Nanobody designs against a DUF4249 family protein

The target is a DUF4249 family protein from Bacteroidota, and the sequence shown may be only one domain of it.

Target sequence: MKHYLIIFLSCFFISCDPEENDLGPNFIDPNPNDVEIRIKNKTSYLLDSVYINTSGGESLYGNLSLFERSSYSSFRFAYPIFNIKFKVAEKKFSYTPASYDGEEKIANGKYTLEISEIDTSAISFSYFLNED

Starting nanobody, numbered sequentially from its first residue: QVQLVESGGGLVQAGGSLRLSCAASGYTSNILVIGWFRQAPGKEREGVAAMELSNGEILYADSVKGRFTISRDKGKNTVYLQMDSLKPEDTATYYCAAEIRLSGGDSEYQWGQGTQVTVSS

Backbone model:
């Protein structure tokens, strides 16, 4: 089980990024799109209309060829679980978290969401979020 | 740019074997994934087998597990598909394809021209 430990550090020791320093009339983006997520299709199926919603944003990745890896999309934030939708041969697949209670946002950075183990009879799949 | 050249297709009787080759040339250090896809007339293209080059991970379609084997000649940038116990259902155009790293973390697929495999009953 890969559980990413998200360490969110307050940056008062060494300047992390200049955006935390209020230098008079400066431009600070309070909700930067610093979580980047791409999809990797680890199946032999063509994934149609791949979509995710992280609560910090949503993205349409479109179609992913068999074994293909998408480009990154940017989100304001994400949890380790989130809404995933796609189709295989007109059959709809989805995962919707019941709630985000008890979940912590993942660290800013780049991630790959791996989709695997599709069962078109049971309408089920596995996924796994890896930090890049 | 990466160029992919397939060979080894042909006509074979059910139960027989074929070995497909895919020679990669050009900027081959940018290849992330290389593998085999197939498409039969009137059907969607489907993945057959692929290898992730960074870690050697291999994926097979369920329909070919135990019959097909993907392998790599590391020194020649050549990927093979050994196809054993062939069935008429395996009849298709087989494509070599590679996922190529681009700048900025993006990637794209490059495709070969395809080679025909026909399995007669």
């Amino acid at each position: 089980m890969k559980h990413y430990l998200i360490i969110f550090l307050s940056c008062f020791f060494i300047s992390c990024d200049p955006e935390e320093n209020d230098l008079g009339p400066n431009f600070i983006d309070p909700n930067p799109n610093d979580v980047e997520i791409r999809i990797k299709n680890k199946t032999s199926y063509l994934l149609d209309s791949v979509y995710i919603n992280t609560s910090g944003g949503e993205s349409l990745y479109g179609n992913l060829s068999l074994f293909e890896r998408s480009s990154y999309s940017s989100f304001r934030f994400a949890y380790p679980i989130f809404n995933i939708k796609f189709k295989v041969a007109e059959k709809k697949f989805s995962y919707t978290p019941a709630s985000y209670d008890g979940e912590e946002k993942i660290a800013n950075g780049k991630y790959t969401l791996e989709i695997s183990e599709i069962d078109t009879s049971a309408i089920s799949f596995s996924y796994f979020l890896n930090e890049d | 740019q990466v160029q992919l050249v397939e060979s080894g297709g042909g006509l074979v009787q059910a139960g027989g074997s074929l070995r497909l080759s895919c020679a990669a040339s050009g900027y081959t250090s940018n290849i992330l994934v290389i593998g085999w896809f197939r498409q039969a007339p009137g059907k969607e293209r489907e993945g057959v087998a692929a290898m992730e080059l960074s870690n050697g991970e291999i994926l097979y379609a369920d329909s070919v597990k135990g019959r097909f084997t993907i392998s790599r000649d590391k020194g020649k940038n050549t990927v093979y598909l050994q196809m054993d116990s062939l069935k008429p259902e395996d009849t298709a155009t087989y494509y070599c394809a590679a996922e190529i790293r681009l700048s900025g973390g993006d990637s794209e697929y490059q495709w070969g021209q395809g080679t025909q495999v026909t399995v007669s009953s």

Every structure and every binding outcome described here was computed by a model; none was measured in a laboratory.

1. The first design made three changes in CDR3: valine in place of Ile100, threonine in place of Ser107 and arginine in place of Tyr109. Ile100 had no steady contact with the target, and Ser107 only grazed the target's Arg69. Tyr109 lay against the target's Glu68, and its side chain hydrogen bonded to the backbone of Phe67. The design was favored by the calculation and became the current lead, with all three changes carried forward. Arg109 kept its place against Glu68 and gained a hydrogen bond to Ser65, while the binder's Glu52 added a salt bridge to Arg69. A positive side chain next to the target's Glu68 is a likely contributor, though the three changes were not separated.

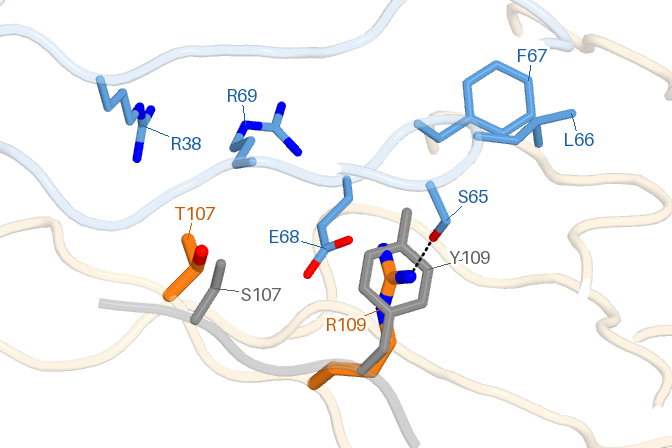
Arginine in place of Tyr109 and threonine in place of Ser107, with old side chains gray, new ones orange and target residues, including Ser65, Phe67, Glu68 and Arg69, blue. Each close-up shows one of several predicted models, with close polar atoms joined by dashes; the description keeps to bonds found in a majority of the models.

2. The next design put glutamine in place of Glu52 in CDR2, and phenylalanine in place of Asp106 and valine in place of Thr107 in CDR3. Glu52 formed salt bridges with the target's Lys40 and Arg69. Asp106 lightly touched Tyr72, and Thr107 did the same to Arg38 and Arg69. The calculation strongly disfavored the design, and the current lead stood. The model gave no placement reliable enough to read new contacts from. Glutamine is close to glutamate in size but has no charge, so losing the attraction to Lys40 and Arg69 probably hurt; the two CDR3 changes may have added to it.

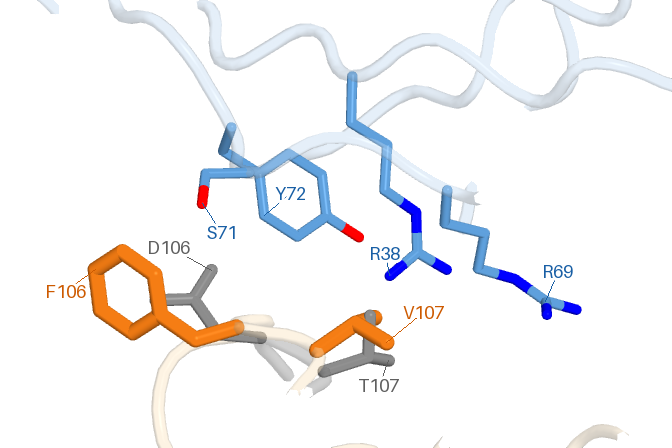
Valine in place of Thr107 and phenylalanine in place of Asp106, laid onto the earlier design's pose near the target's Arg38, Arg69 and Tyr72.

3. Here aspartate took the place of Leu32 and leucine the place of Val33, both in CDR1, and leucine replaced Glu57 in CDR2. Leu32 brushed the target's Arg69, Val33 sat against Phe67, and Glu57 held a salt bridge with Lys42. This design was disfavored by the calculation, so none of its changes was kept. Asp32 did form a salt bridge with Arg69, but Glu52 and Glu99 both lost contacts to that same arginine, and Leu57 only skimmed Lys42. One reading is that the new acid competed for Arg69 instead of adding to the attraction, while Lys42 lost its charged partner.

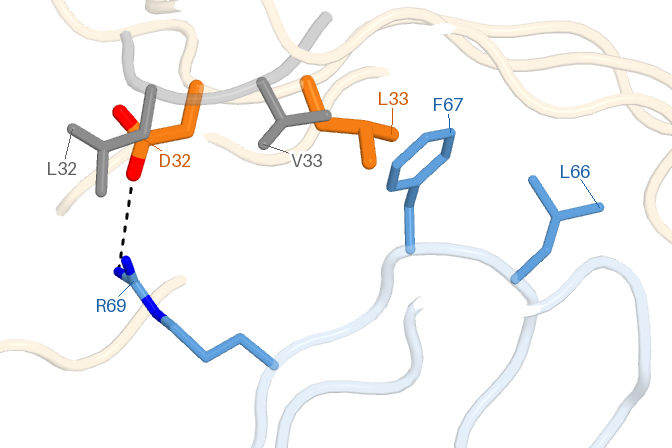
Leucine in place of Val33 and aspartate in place of Leu32, near the target's Phe67 and Arg69.

4. Three changes came together: proline in place of Glu57 in CDR2, and glutamine in place of Gly105 and glutamate in place of Arg109 in CDR3. Glu57 was paired with the target's Lys42, and the backbone of Gly105 hydrogen bonded to Arg38. Arg109 hydrogen bonded to Ser65 and lay against Glu68. The design was strongly disfavored, leaving the lead unchanged. Its predicted pose was too uncertain to interpret. Glu109 would put a negative charge beside the target's own Glu68, and repulsion there is a plausible part of the problem, along with the loss of the acid at 57.

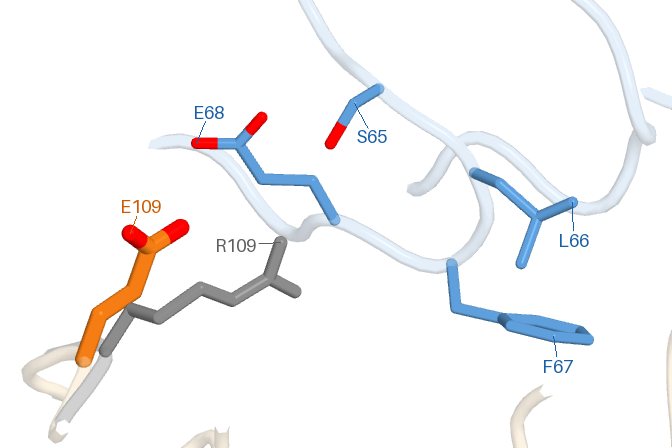
Glutamate in place of Arg109, laid onto the earlier design's pose near the target's Ser65 and Glu68.

5. This design paired alanine in place of Leu32 in CDR1 with aspartate in place of Glu52 in CDR2. Leu32 made slight contact with the target's Arg69, and Glu52 bridged Lys40 and Arg69. The calculation disfavored the pair, and the lead was retained. Ala32 had no steady contact, while Asp52 held on to Lys40 but not Arg69. Aspartate carries the same charge on a shorter side chain, so it may simply not have reached both basic residues.

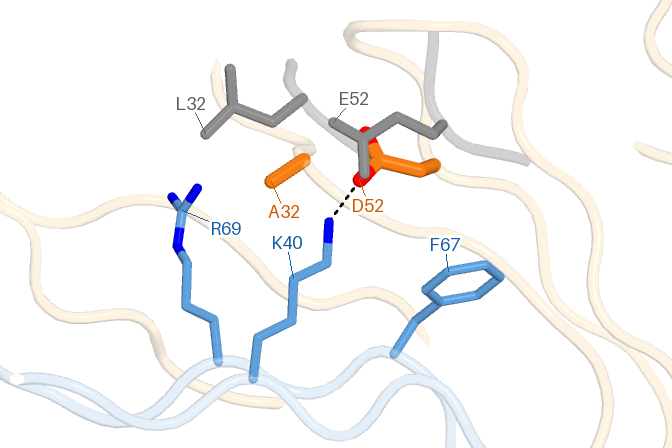
Aspartate in place of Glu52 and alanine in place of Leu32, near the target's Lys40 and Arg69.

6. Tyrosine in place of Leu32, proline in place of Ala50 and histidine in place of Arg109 touched all three regions: CDR1, CDR2 and CDR3 in turn. Leu32 grazed the target's Arg69, Ala50 nestled against Phe67, and Arg109 met Ser65 and Glu68. The outcome was strongly disfavored, and the lead did not move. No dependable arrangement emerged from the model. Histidine is smaller than arginine and mostly uncharged at neutral pH, which could weaken the contact with Glu68, but the other two changes cannot be excluded as causes.

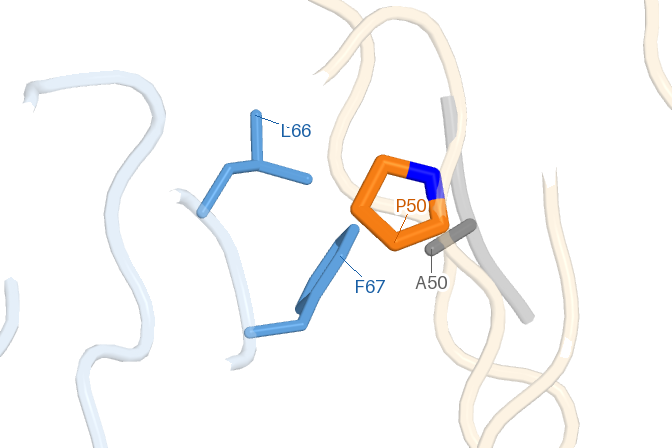
Proline in place of Ala50, laid onto the earlier design's pose near the target's Leu66 and Phe67.

7. Both changes fell in CDR2: aspartate in place of Asn55 and alanine in place of Leu59. Asn55 had no steady contact with the target, whereas Leu59 lay against Lys42 and Phe67. The calculation favored this design, which became the current lead with both changes. Ala59 stayed against Phe67 and exchanged Lys42 for Ser44; Asp55 still touched nothing steadily. The smaller side chain may have let the loop sit better here, but the contacts do not show how much either change contributed.

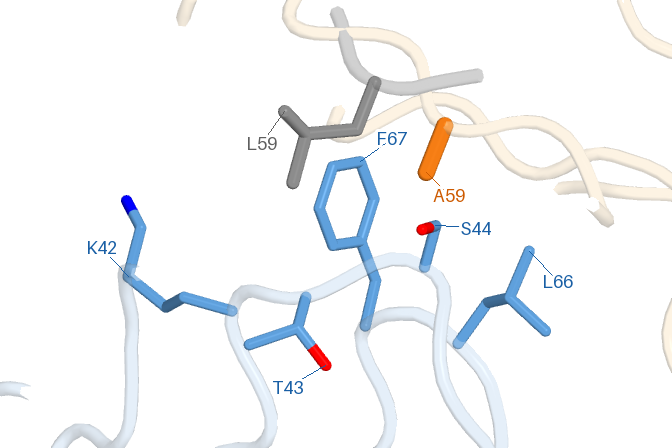
Alanine in place of Leu59, near the target's Lys42, Ser44 and Phe67.

8. Two CDR3 positions changed: proline in place of Glu99 and tyrosine in place of Arg109. Glu99 made a salt bridge with the target's Arg69 and also hydrogen bonded to its backbone, while Arg109 rested against Glu68. The result was strongly disfavored, and the lead remained as it was. The model could not place the variant with any assurance. Proline has no charge to offer Arg69, and tyrosine none to offer Glu68, so the pair probably weakened both attractions at once.

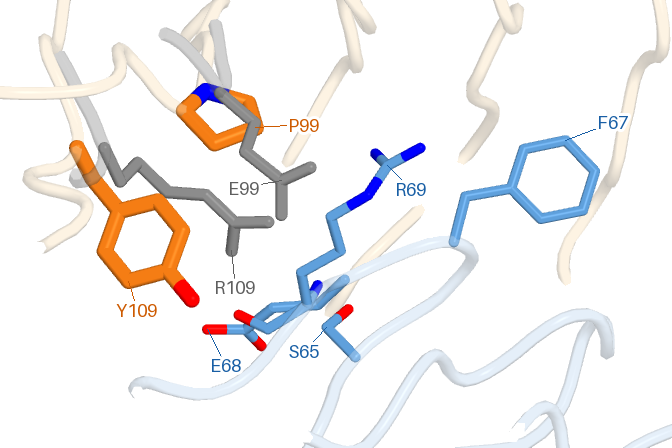
Tyrosine in place of Arg109 and proline in place of Glu99, laid onto the earlier design's pose near the target's Glu68 and Arg69.

9. Phenylalanine replaced Val33 in CDR1, threonine replaced Glu52 in CDR2, and isoleucine replaced Gly104 in CDR3. Val33 and Glu52 both lay against the target's Phe67, and Glu52 also formed salt bridges with Lys40 and Arg69. The backbone of Gly104 hydrogen bonded to Lys110. The calculation strongly disfavored the combination, so the lead was kept. The computed pose was too doubtful to assign contacts. Threonine is short and uncharged, so the loss of attraction to Lys40 and Arg69 is a likely factor, although the bulkier residues at 33 and 104 may also have mattered.

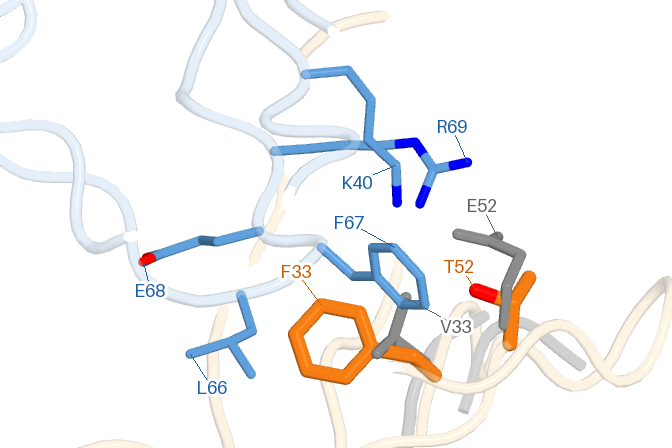
Phenylalanine in place of Val33 and threonine in place of Glu52, laid onto the earlier design's pose near the target's Lys40, Phe67 and Arg69.

10. Three changes clustered in CDR2: serine in place of Glu57, threonine in place of Ile58, and leucine in place of Ala59, which restored the starting residue there. Glu57 was bridged to the target's Lys42 and lay against Phe67, Ile58 lightly touched Phe67, and Ala59 sat against Ser44 and Phe67. The design was disfavored, and its changes were dropped. Leu59 reached more of the target, namely Lys42, Thr43, Leu66 and Phe67, but Ser57 merely brushed Phe67. The added greasy contact apparently did not make up for the lost charge pair with Lys42.

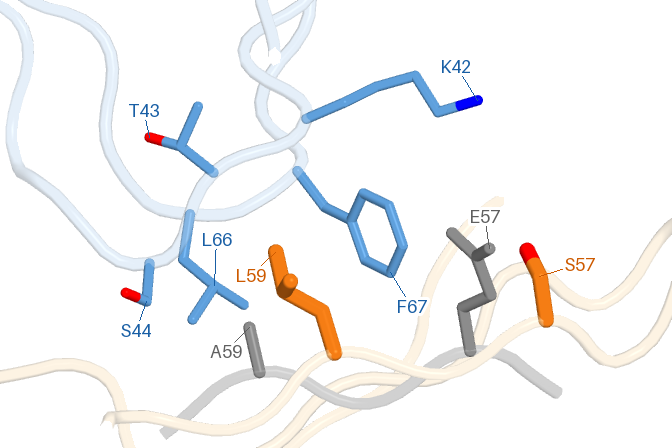
Leucine in place of Ala59 and serine in place of Glu57, near the target's Lys42, Thr43, Leu66 and Phe67.

11. Isoleucine in place of Leu32 in CDR1 was combined with asparagine in place of Gly105 and tyrosine in place of Thr107 in CDR3. Leu32 grazed the target's Arg69, Gly105 hydrogen bonded to Arg38 through its backbone, and Thr107 lightly touched both arginines. The calculation strongly disfavored the design, and the lead stayed put. Yet Ile32 and Asn105 kept the old contacts, Tyr107 lay more fully against Arg38 and Arg69, and Glu99 gained a salt bridge with Lys40. The backbone hydrogen bond from Gly104 to Lys110 disappeared. That one loss does not readily explain so large a drop.

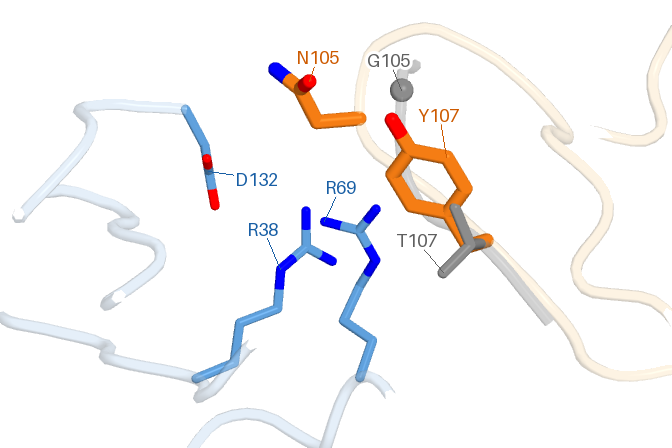
Asparagine in place of Gly105 and tyrosine in place of Thr107, with the old binder laid onto the new pose near the target's Arg38 and Arg69.

12. Isoleucine again took the place of Leu32 in CDR1, this time with glycine in place of Arg109 in CDR3. Leu32 had its slight contact with the target's Arg69, and Arg109 lay against Glu68. The design was strongly disfavored, with no change to the lead. Nothing in the predicted placement was firm enough to describe. Glycine has no side chain with which to meet Glu68, which makes position 109 the likelier source of the trouble, though not a proven one.

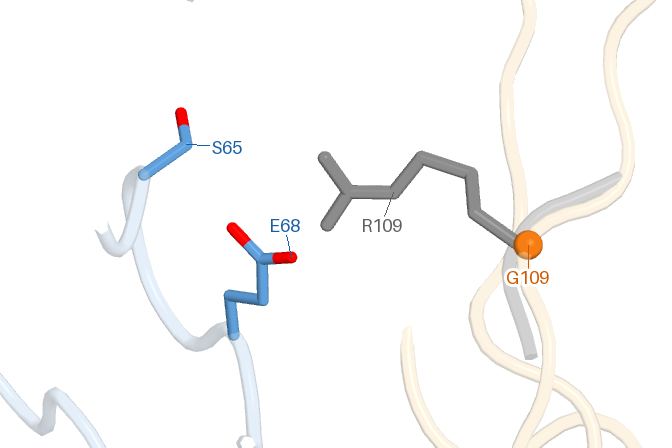
Glycine in place of Arg109, laid onto the earlier design's pose near the target's Ser65 and Glu68.

13. This design returned asparagine to position 55 in place of Asp55 in CDR2, and put tyrosine in place of Asp106 and serine in place of Thr107 in CDR3. Asp55 had no steady contact, Asp106 skimmed the target's Ser71 and Tyr72, and Thr107 touched Arg38 and Arg69 lightly. The calculation strongly disfavored it, and the lead held. Tyr106 lay against Tyr72, Ser107 kept only a faint touch on Arg69, and Asn55 contacted nothing steadily. These contacts do not account for the size of the drop; removing two negative charges from a binder that faces a largely basic surface may be part of it.

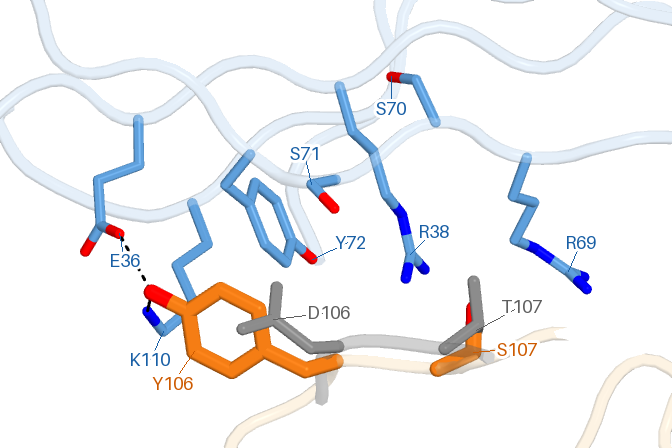
Tyrosine in place of Asp106 and serine in place of Thr107, near the target's Arg38, Arg69, Ser71 and Tyr72.

14. Asparagine in place of Asp55 appeared again, now with aspartate in place of Glu57, also in CDR2, and lysine in place of Glu99 in CDR3. Asp55 made no steady contact, Glu57 paired with the target's Lys42 and lay against Phe67, and Glu99 was bridged to Arg69. The outcome was strongly disfavored, and nothing was carried forward. The model offered no pose worth trusting. Lys99 would set a positive charge against Arg69, so repulsion in place of attraction is the simplest explanation.

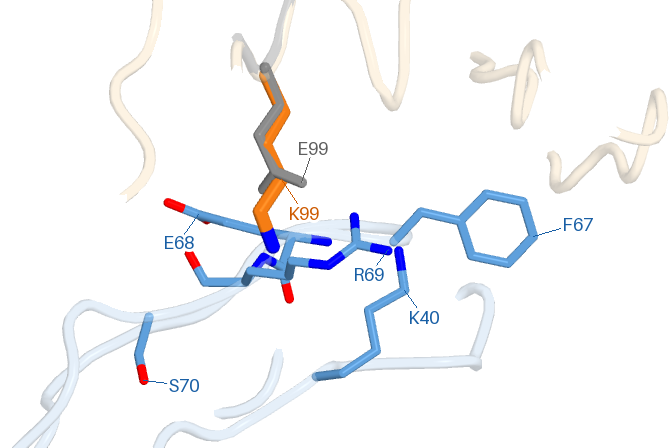
Lysine in place of Glu99, laid onto the earlier design's pose near the target's Lys40, Glu68 and Arg69.

15. Two CDR3 changes were made: aspartate in place of Glu99 and tyrosine in place of Arg109. Glu99 held the target's Arg69 by a salt bridge and a hydrogen bond to its backbone, and Arg109 lay against Glu68. The calculation strongly disfavored the pair, so the lead was unchanged. Asp99 kept the salt bridge and Tyr109 stayed against Glu68, but Val33 came away from Phe67, Glu52 lost Arg69, and the backbone of Gly104 lost Lys110. Tyrosine cannot supply arginine's positive charge beside Glu68, which may have loosened the wider fit.

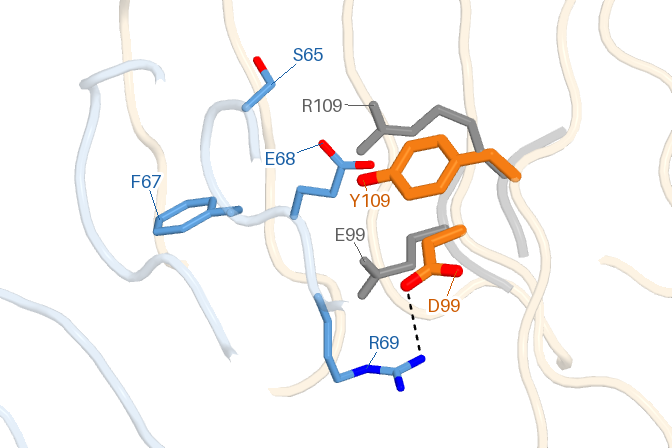
Aspartate in place of Glu99 and tyrosine in place of Arg109, near the target's Phe67, Glu68 and Arg69.

16. Valine in place of Ile34 in CDR1, tryptophan in place of Ile58 in CDR2 and aspartate in place of Glu99 in CDR3 formed the next set. Ile34 had no steady contact with the target, Ile58 grazed Phe67, and Glu99 again held Arg69. The design was favored by the calculation and became the current lead, with all three changes. Asp99 now made only light contact with Phe67, Glu68 and Arg69, and Trp58 touched Phe67 no more than isoleucine had. Elsewhere, Ala59 reached Thr43, the backbone of Tyr60 hydrogen bonded to Ser44, and Asp62 hydrogen bonded to Tyr45. These gains along one target loop may have outweighed the weaker hold on Arg69, but no single change can be credited.

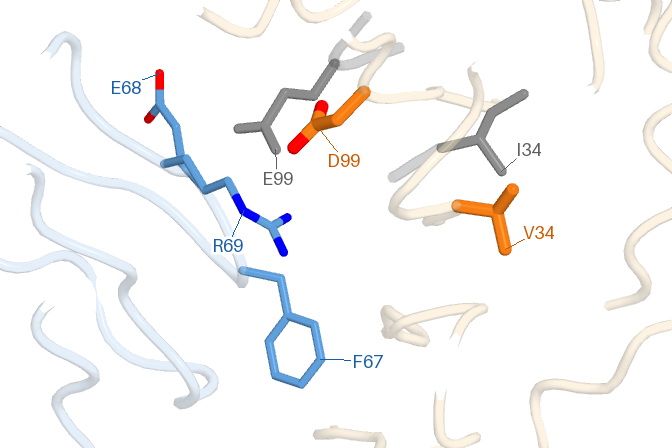
Aspartate in place of Glu99 and valine in place of Ile34, near the target's Phe67, Glu68 and Arg69.

17. The last design put tyrosine in place of Leu32 in CDR1, leucine in place of Ala50 in CDR2 and phenylalanine in place of Arg109 in CDR3. Leu32 lay against the target's Arg69, and Ala50 against Leu66 and Phe67. Arg109 hydrogen bonded to Ser65 and to the backbone of Leu66, and sat against Glu68. The calculation strongly disfavored the design, and the lead was not replaced. Once more the model reached no convincing pose. Phenylalanine can neither hydrogen bond through its side chain nor carry a charge, so it could not replace what Arg109 did; the larger residues at 32 and 50 may have crowded the site as well.

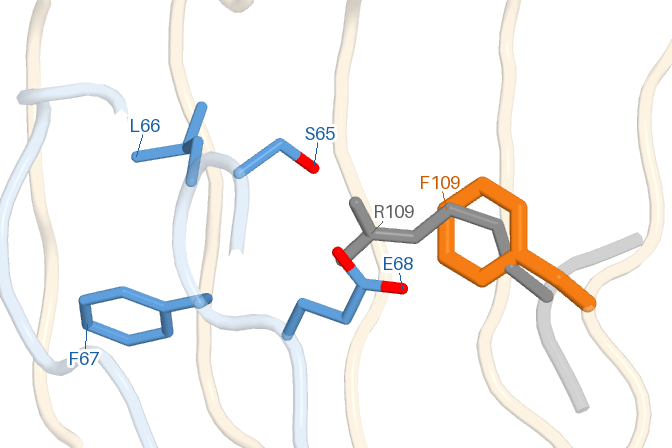
Phenylalanine in place of Arg109, laid onto the earlier design's pose near the target's Ser65, Leu66 and Glu68.

The sixteenth design was therefore the best overall, and the calculation strongly favored it over the starting nanobody.

Final sequence: QVQLVESGGGLVQAGGSLRLSCAASGYTSNILVVGWFRQAPGKEREGVAAMELSDGEWAYADSVKGRFTISRDKGKNTVYLQMDSLKPEDTATYYCAADVRLSGGDTERQWGQGTQVTVSS

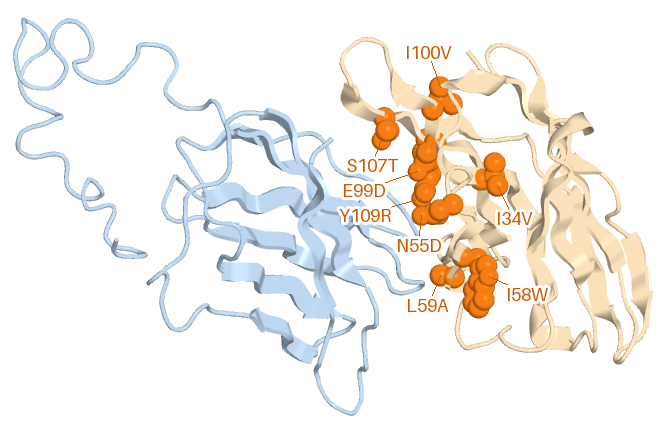
The whole final complex, target pale blue and binder pale orange, with the side chains that differ from the start shown as orange spheres.

What this target wants from a binder

The predictions favor acids facing the target's basic residues. Glutamate at 52 served Lys40 and Arg69, and glutamate at 57 served Lys42; every replacement tried at either position, aspartate included, came in a disfavored design. Position 99 was more forgiving: glutamate and aspartate both appeared in leads, while proline and lysine came only in strongly disfavored designs.

Position 109 calls for the reverse charge. Arginine there met Ser65, Leu66 and Glu68, and all the designs that replaced it with an acid, histidine, glycine or an aromatic residue were strongly disfavored.

Around Phe67, the predictions favor modest nonpolar side chains: valine at 33, and alanine at 50 and 59. Larger residues at these positions are best avoided, as is proline at 50. Leucine at 32, beside Arg69, was also never improved upon.

In CDR3, glycines at 104 and 105 offered backbone hydrogen bonds to Lys110 and Arg38, and replacing them did not pay. Aspartate at 106 and threonine at 107 are also worth keeping, and aromatic residues there are best avoided.

Every design combined at least two changes, so these are consistent patterns, not isolated effects. The clearest is charge: acids toward Lys40, Lys42 and Arg69, and arginine toward Glu68.